# Nanobody design against a Cohaesibacter HIT domain-containing protein

Target, a HIT domain-containing protein from Cohaesibacter (possibly one domain of it): MSQFTLDPQLGADSLPLLELDLCTLRVMNDATYPWILMVPKQAGLAELIDLSIEDQHRLTDEIRAVSTALQAVTKCDKLNVAALGNMVRQLHIHVIARFEGDAAWPGPVWGKVPAVAYDEMDGNALIADMKRAIMAEL

Starting binder, a 115-residue nanobody (VHH): QVQLQESGGGLVQAGGSLRLSCAVSGITVSDNVMYWYRQAPGKQRELVAIILISGVRFYADSAKGRFTISRDNTKNTVYLQMDNLKPEDTAVYYCNAKVEGVHYWGQGTQVTVSS

The site is mostly loops. It includes the target's A31–P34, V73–D77, F99–A103 and V113–D119, along with a helix bearing D122, A125, L126 and D129, so it offers both nonpolar surface and charged groups. The starting nanobody meets it with all three CDRs and several framework residues. Numbering runs sequentially along each chain and follows no antibody scheme.

All structures and binding effects described here come from computation, not experiment. Each round makes substitutions in the current lead, the best design up to that point, and is compared with it.

## Round 1: F58M

F58M is predicted to be neutral. In CDR2, the binder's F58 rests against the target's A31, P34 and Y118. Methionine keeps A31 and P34 and exchanges Y118 for Y33. A flexible, nonpolar side chain apparently covers this patch about as well as the ring does. The starting design remains the current lead.

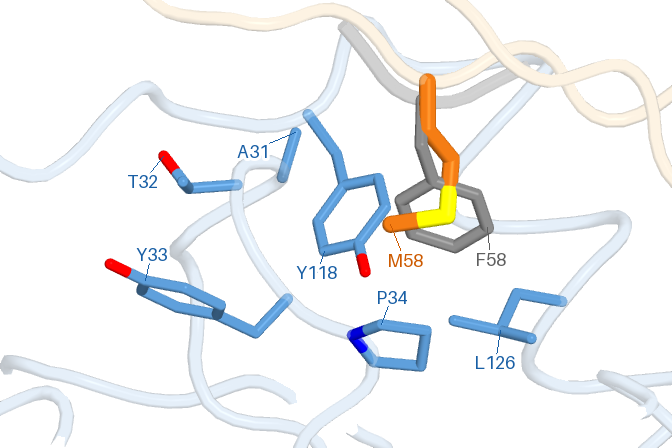
F58M beside target A31, Y33, P34 and Y118, with the old side chain in gray, the new one in orange and target residues in blue. Only one of the repeated predictions is pictured each time, with dashes for its possible hydrogen bonds; the discussion ignores those that don't recur across predictions.

## Round 2: Y35W/G55N

With Y35W/G55N, the modelled interface deteriorates. Beforehand, Y35 in CDR1 lies against the target's F99, and G55 in CDR2 only grazes the target's D122. The variant cannot be placed reliably, so its contacts are unknown. Both substitutions add bulk, and asparagine also restricts a backbone that glycine leaves flexible. Either could be responsible, and neither is kept.

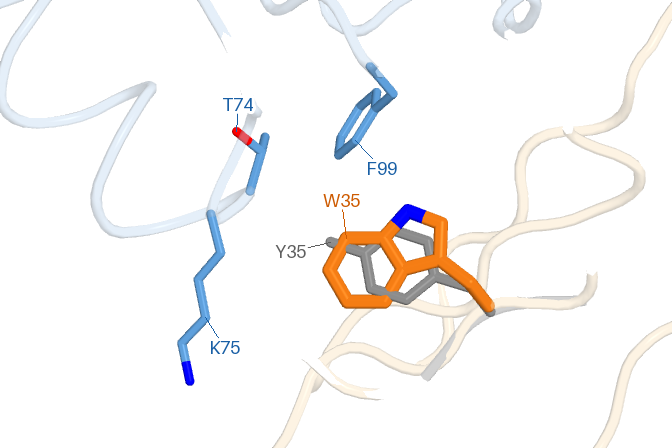
Y35W with target T74, K75 and F99.

## Round 3: S54N

S54N ranks worse and is dropped. The binder's S54, in CDR2, forms a hydrogen bond with D129 on the target's helix. Asparagine can also donate hydrogen bonds, but it is longer and presents its donor at a different angle. The variant's placement is uncertain, so a poor geometric match to D129 is only an inference.

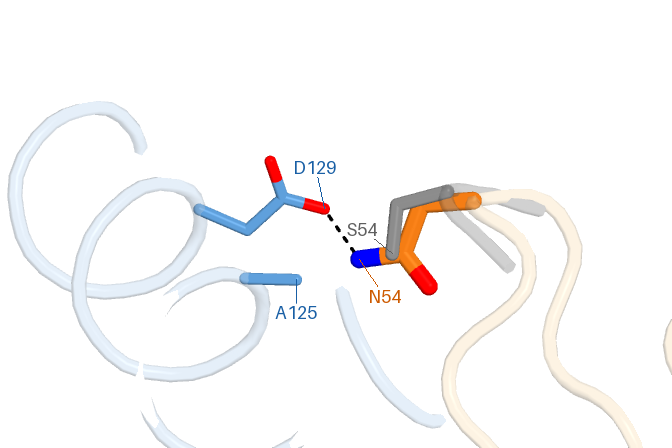
S54N with target A125 and D129.

## Round 4: V56H/F58L

The pair V56H/F58L gives a predicted loss. In the current lead, V56 sits against the target's A125 and L126, while F58 covers the patch around the target's P34. No dependable binding geometry emerges for the variant. Histidine brings a larger, polar ring to a nonpolar contact, and leucine offers less surface than phenylalanine, but their effects cannot be separated. Both are discarded.

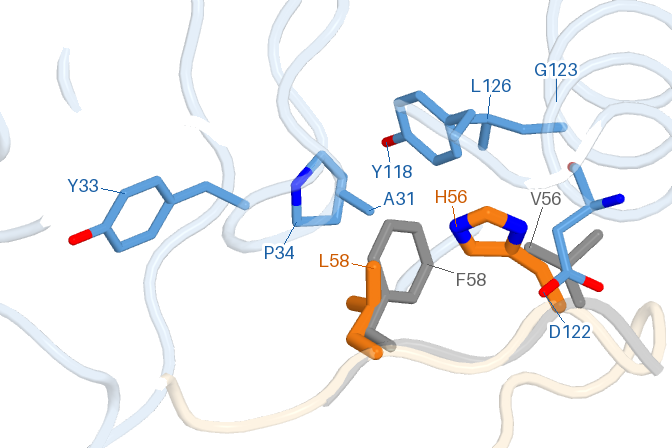
V56H/F58L with target A31, Y33, P34, Y118, D122 and L126.

## Round 5: R57Q

R57Q is predicted to diminish binding sharply. R57, in CDR2, forms salt bridges with the target's D119 and D122. Glutamine is polar but shorter and uncharged, so it cannot replace that pairing, and the model no longer settles on a trustworthy complex. The likely explanation is that these neighbouring carboxylates need a positive partner. Arginine stays.

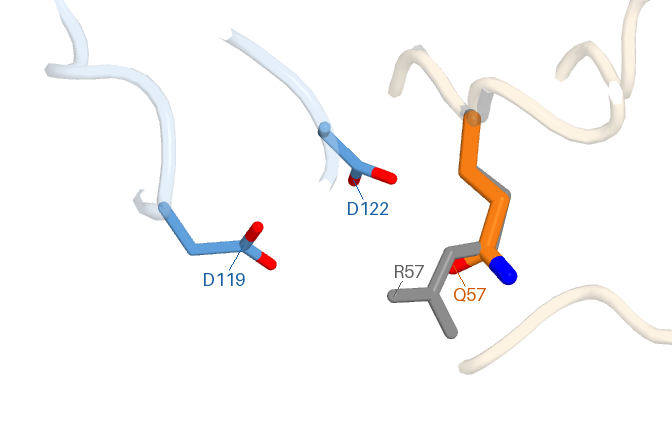
R57Q with target D119 and D122, the variant superimposed on the earlier design's pose.

## Round 6: K98T

K98T leaves the ranking essentially unchanged. The binder's K98, in CDR3, makes a salt bridge with the target's D77 and a hydrogen bond to the backbone of its C76. The shorter threonine has no lasting contact with the target. Unlike the bridges from R57, this one appears dispensable, perhaps because the binder's H103 also engages D77. With no gain, the current lead keeps K98.

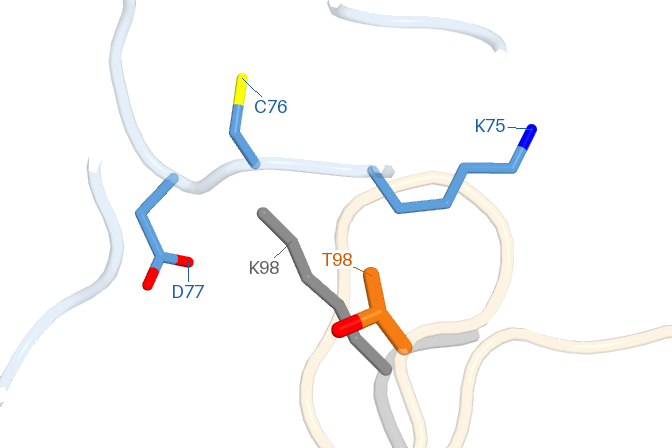
K98T with target K75, C76 and D77.

## Round 7: L52V

L52V is predicted to be deleterious. L52, in CDR2, only brushes the target's V73 and T74, yet the valine variant cannot be positioned with confidence. So light a contact does not readily explain the loss. Leucine's particular shape may matter for supporting the loop, and it is retained.

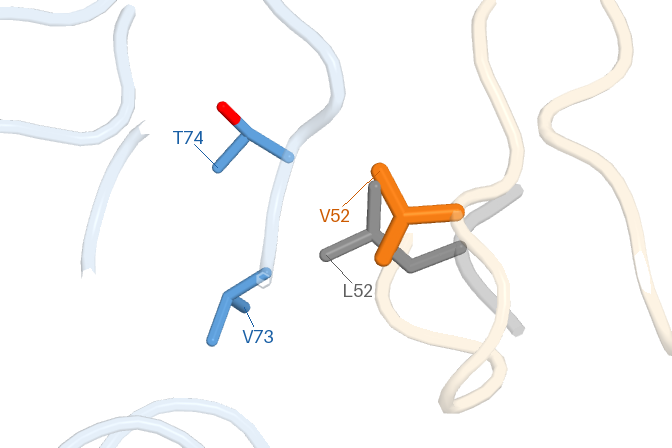
L52V with target V73 and T74.

## Round 8: F58H

F58H ranks far worse and is not adopted. Histidine keeps a ring where the binder's F58 meets the target's A31, P34 and Y118, but that ring is smaller and polar, and the resulting complex is too uncertain to interpret. Since methionine is tolerated here, the patch seems to need ample nonpolar surface more than aromaticity.

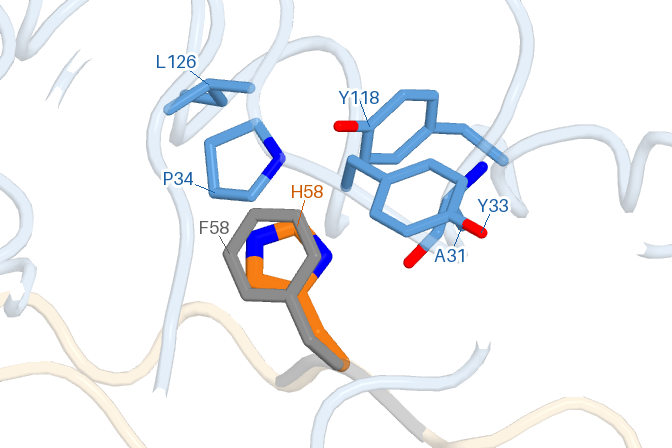
F58H with target A31, Y33, P34, Y118 and L126, the variant overlaid on the earlier design's pose.

## Round 9: I53E

I53E is predicted to boost binding. I53, in CDR2, has no persistent contact with the target, whereas glutamate forms a salt bridge with the target's K75. The gain plausibly comes from putting an idle position to work against a nearby positive charge. This variant becomes the current lead.

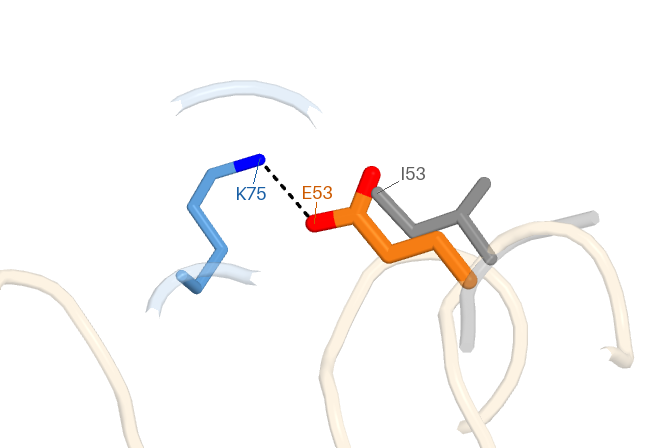
I53E with target K75.

## Round 10: L52M

The modelled interface deteriorates with L52M. Methionine replaces the binder leucine that skims the target's V73 and T74, and the variant's placement becomes unreliable. Valine and methionine are both nonpolar, one shorter than leucine and one longer, so hydrophobicity alone seems insufficient at this position. The current lead keeps L52.

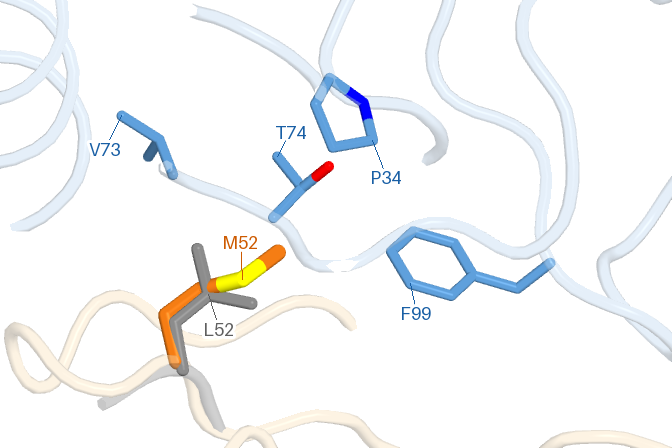
L52M with target P34, V73, T74 and F99.

## Round 11: V33F

V33F brings a large predicted loss. The binder's V33, in CDR1, lies against the target's K75, the lysine that also pairs with the binder's E53. The phenylalanine variant yields no credible arrangement of the two proteins. A bulky ring probably crowds a space that suits a small side chain, and valine stays.

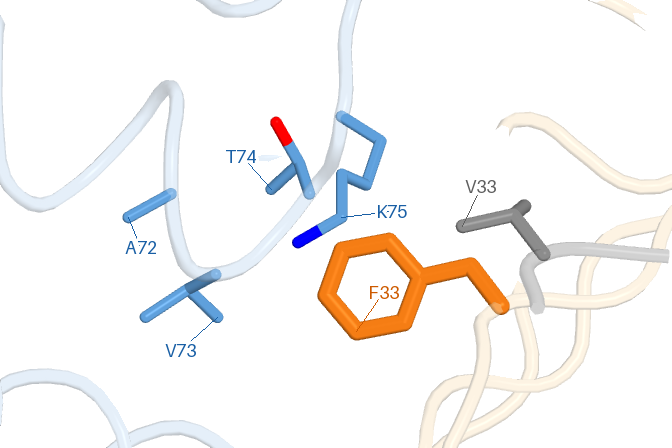
V33F with target A72, V73, T74 and K75.

## Round 12: I50L/H103M

I50L/H103M ranks about level with the current lead. In CDR2, leucine contacts the target's F99 just as isoleucine does. In CDR3, methionine gives up the hydrogen bond from H103 to the target's D77 and finds no stable replacement. The binder's K98 also loses its hydrogen bond to the backbone of the target's C76. As in round 6, CDR3 sheds polar contacts at little apparent cost, although the two substitutions could offset each other. Neither is carried forward.

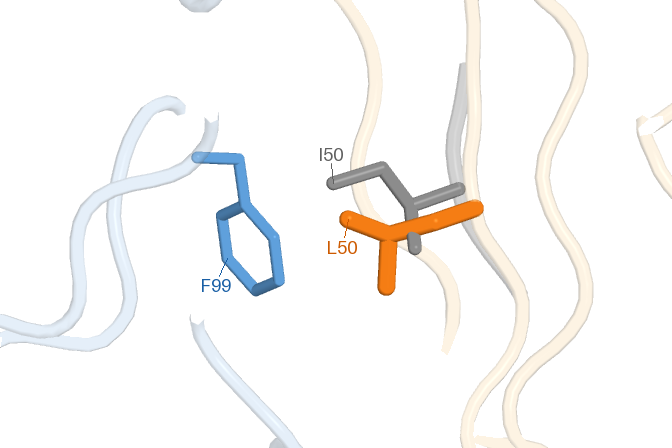
I50L with target F99.

## Round 13: L52P

L52P is predicted to be strongly deleterious. Proline removes the leucine side chain that lightly meets the target's V73 and T74, and the complex cannot be modelled with confidence. It also constrains the backbone and removes an amide hydrogen. Distortion of CDR2 could explain why it fares even worse than valine or methionine. L52 is retained.

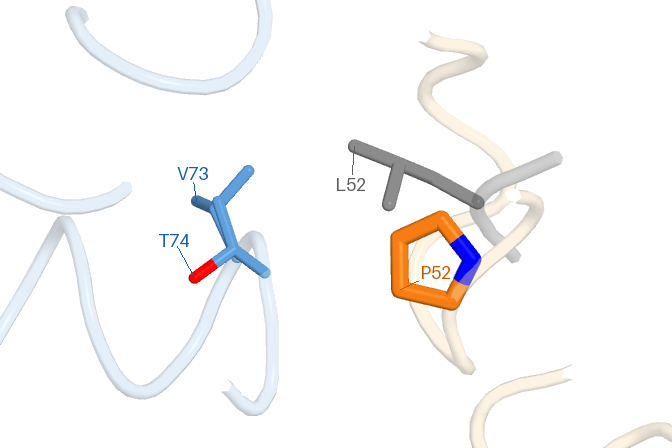
L52P with target V73 and T74.

## Round 14: N32H/I50N

N32H/I50N gives a predicted gain. At binder position 32, in CDR1, neither asparagine nor histidine holds a consistent contact with the target. At position 50, isoleucine's contact with the target's F99 fades to a glancing one with asparagine. These contacts do not explain the improvement, and it cannot be assigned to either substitution alone. Both enter the current lead, joining I53E.

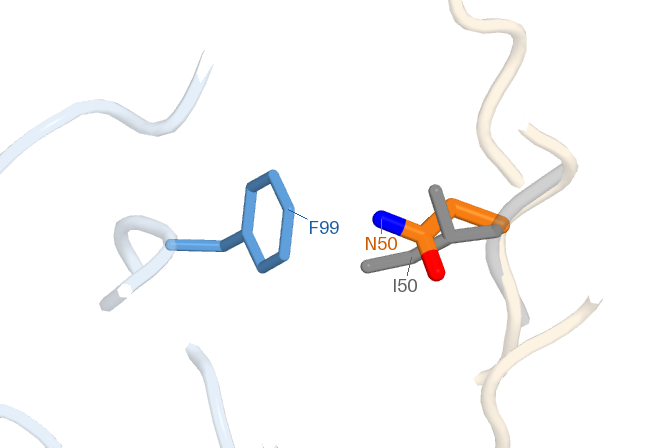
I50N with target F99.

## Round 15: Y35E

With Y35E, the modelled interface deteriorates severely. The binder's Y35 rests on the target's F99, while the glutamate variant has no well-defined placement. A carboxylate beside a phenyl ring would lose nonpolar contact and be costly to shield from water, and the target's nearby K75 apparently does not compensate. The substitution is discarded.

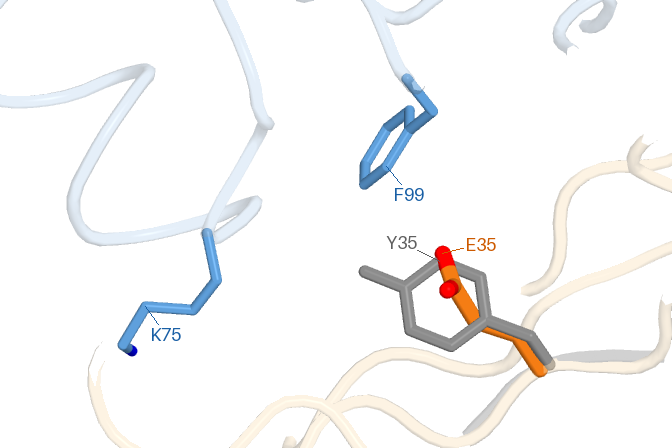
Y35E with target K75 and F99.

## Round 16: Y35I

Y35I is predicted to be beneficial. Isoleucine preserves the contact with the target's F99, and the binder's V33 now reaches that ring too. Elsewhere, the binder's L47 loses contact with the target's D102. A compact nonpolar residue may let CDR1 fit more closely around F99, which is consistent with the losses for glutamate and for the tryptophan-containing pair. Y35I joins the current lead.

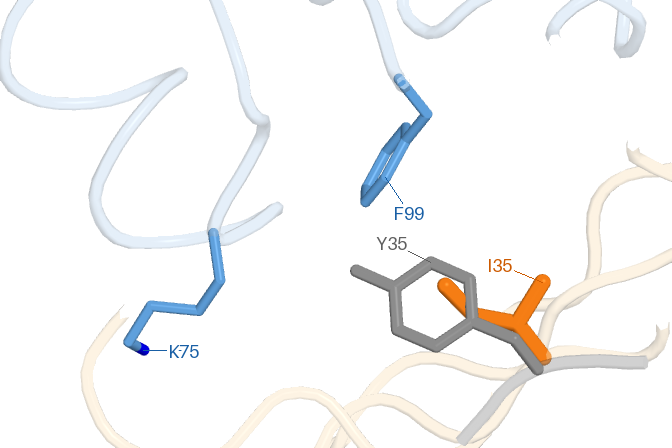
Y35I with target K75 and F99.

## Round 17: E53I

Restoring the original residue with E53I is predicted to be neutral. The salt bridge to the target's K75 disappears, but isoleucine now lies against that lysine, which it does not do in the starting design. Lysine has a hydrocarbon stem as well as a charged tip, so nonpolar contact may stand in for charge pairing. The advantage of glutamate in round 9 thus seems to depend on the surrounding sequence. The current lead keeps E53.

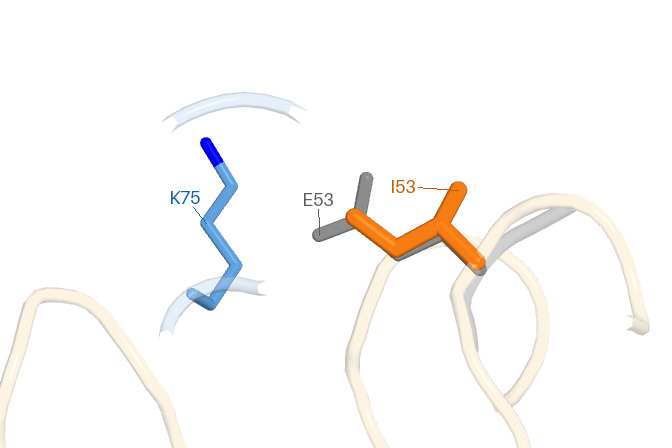
E53I with target K75.

## Round 18: N50I/E53I

The double reversion N50I/E53I makes no clear difference to the ranking. I53 again trades the salt bridge for nonpolar contact with the target's K75. I50 regains fuller contact with the target's F99, while the binder's V33 loses its own, suggesting that these two positions can take turns covering the ring. Alongside round 17, this implies little preference between asparagine and isoleucine at position 50 in this background. The current lead is unchanged.

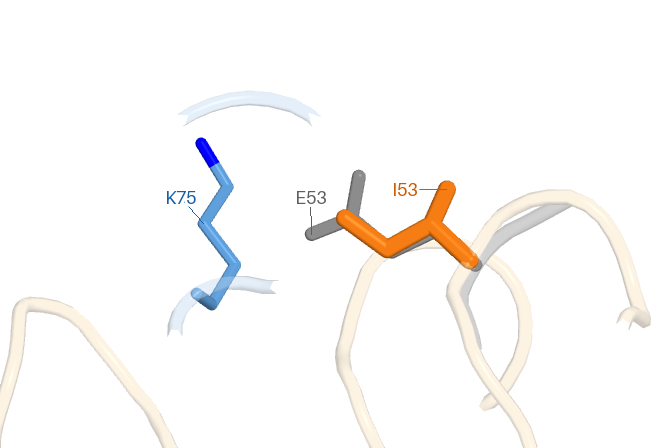
E53I with target K75.

## Final design

The best design is the one from round 16, carrying N32H/Y35I/I50N/I53E. It ranks far better than the start, and its interface is predicted with confidence.

Final sequence: QVQLQESGGGLVQAGGSLRLSCAVSGITVSDHVMIWYRQAPGKQRELVANILESGVRFYADSAKGRFTISRDNTKNTVYLQMDNLKPEDTAVYYCNAKVEGVHYWGQGTQVTVSS

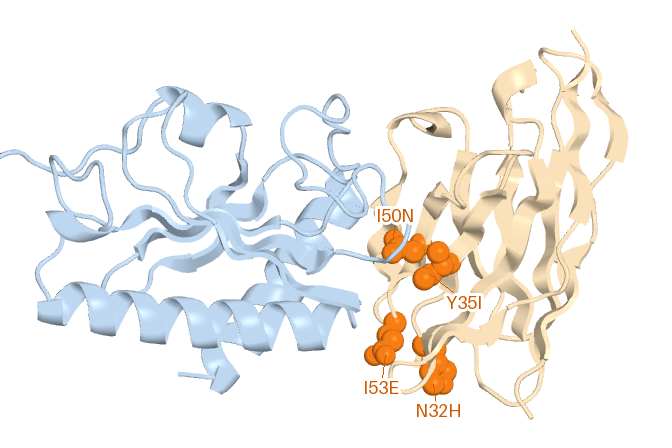
The whole final complex, with the target in pale blue, the binder in pale orange and side chains that differ from the start as orange spheres.

## What this target wants from a binder

The predictions favor keeping the CDR2 residues that face the target's helix and adjoining loops. The binder's R57 supplies a long, positive side chain for the target's D119 and D122, and S54 a short hydrogen-bond donor for D129. Binder position 58 suits a sizeable nonpolar residue, phenylalanine or methionine, against the target's A31, Y33 and P34. L52, which rests on the target's T74 in the final model, outranks every replacement tried. V56 covers the target's A125 and L126, though it is never varied alone.

Around the target's K75 and F99, the predictions favor compact nonpolar residues, with valine at binder position 33 and isoleucine at 35. Position 53 can meet K75 through glutamate or, in the final background, isoleucine. Position 50 is fairly permissive, and the role of H32 is unresolved.

In the framework, the binder's Y37 and L47 form hydrogen bonds with the backbone of the target's E100 and G101 respectively, but their importance is untested. In CDR3, either K98 or H103 can apparently give up its contact with the target's D77, though the two are never replaced together.

The largest predicted losses mark what to avoid in the binder: removing the charge at 57, or placing a polar ring at 58, proline at 52, a bulky ring at 33 or an acidic residue at 35.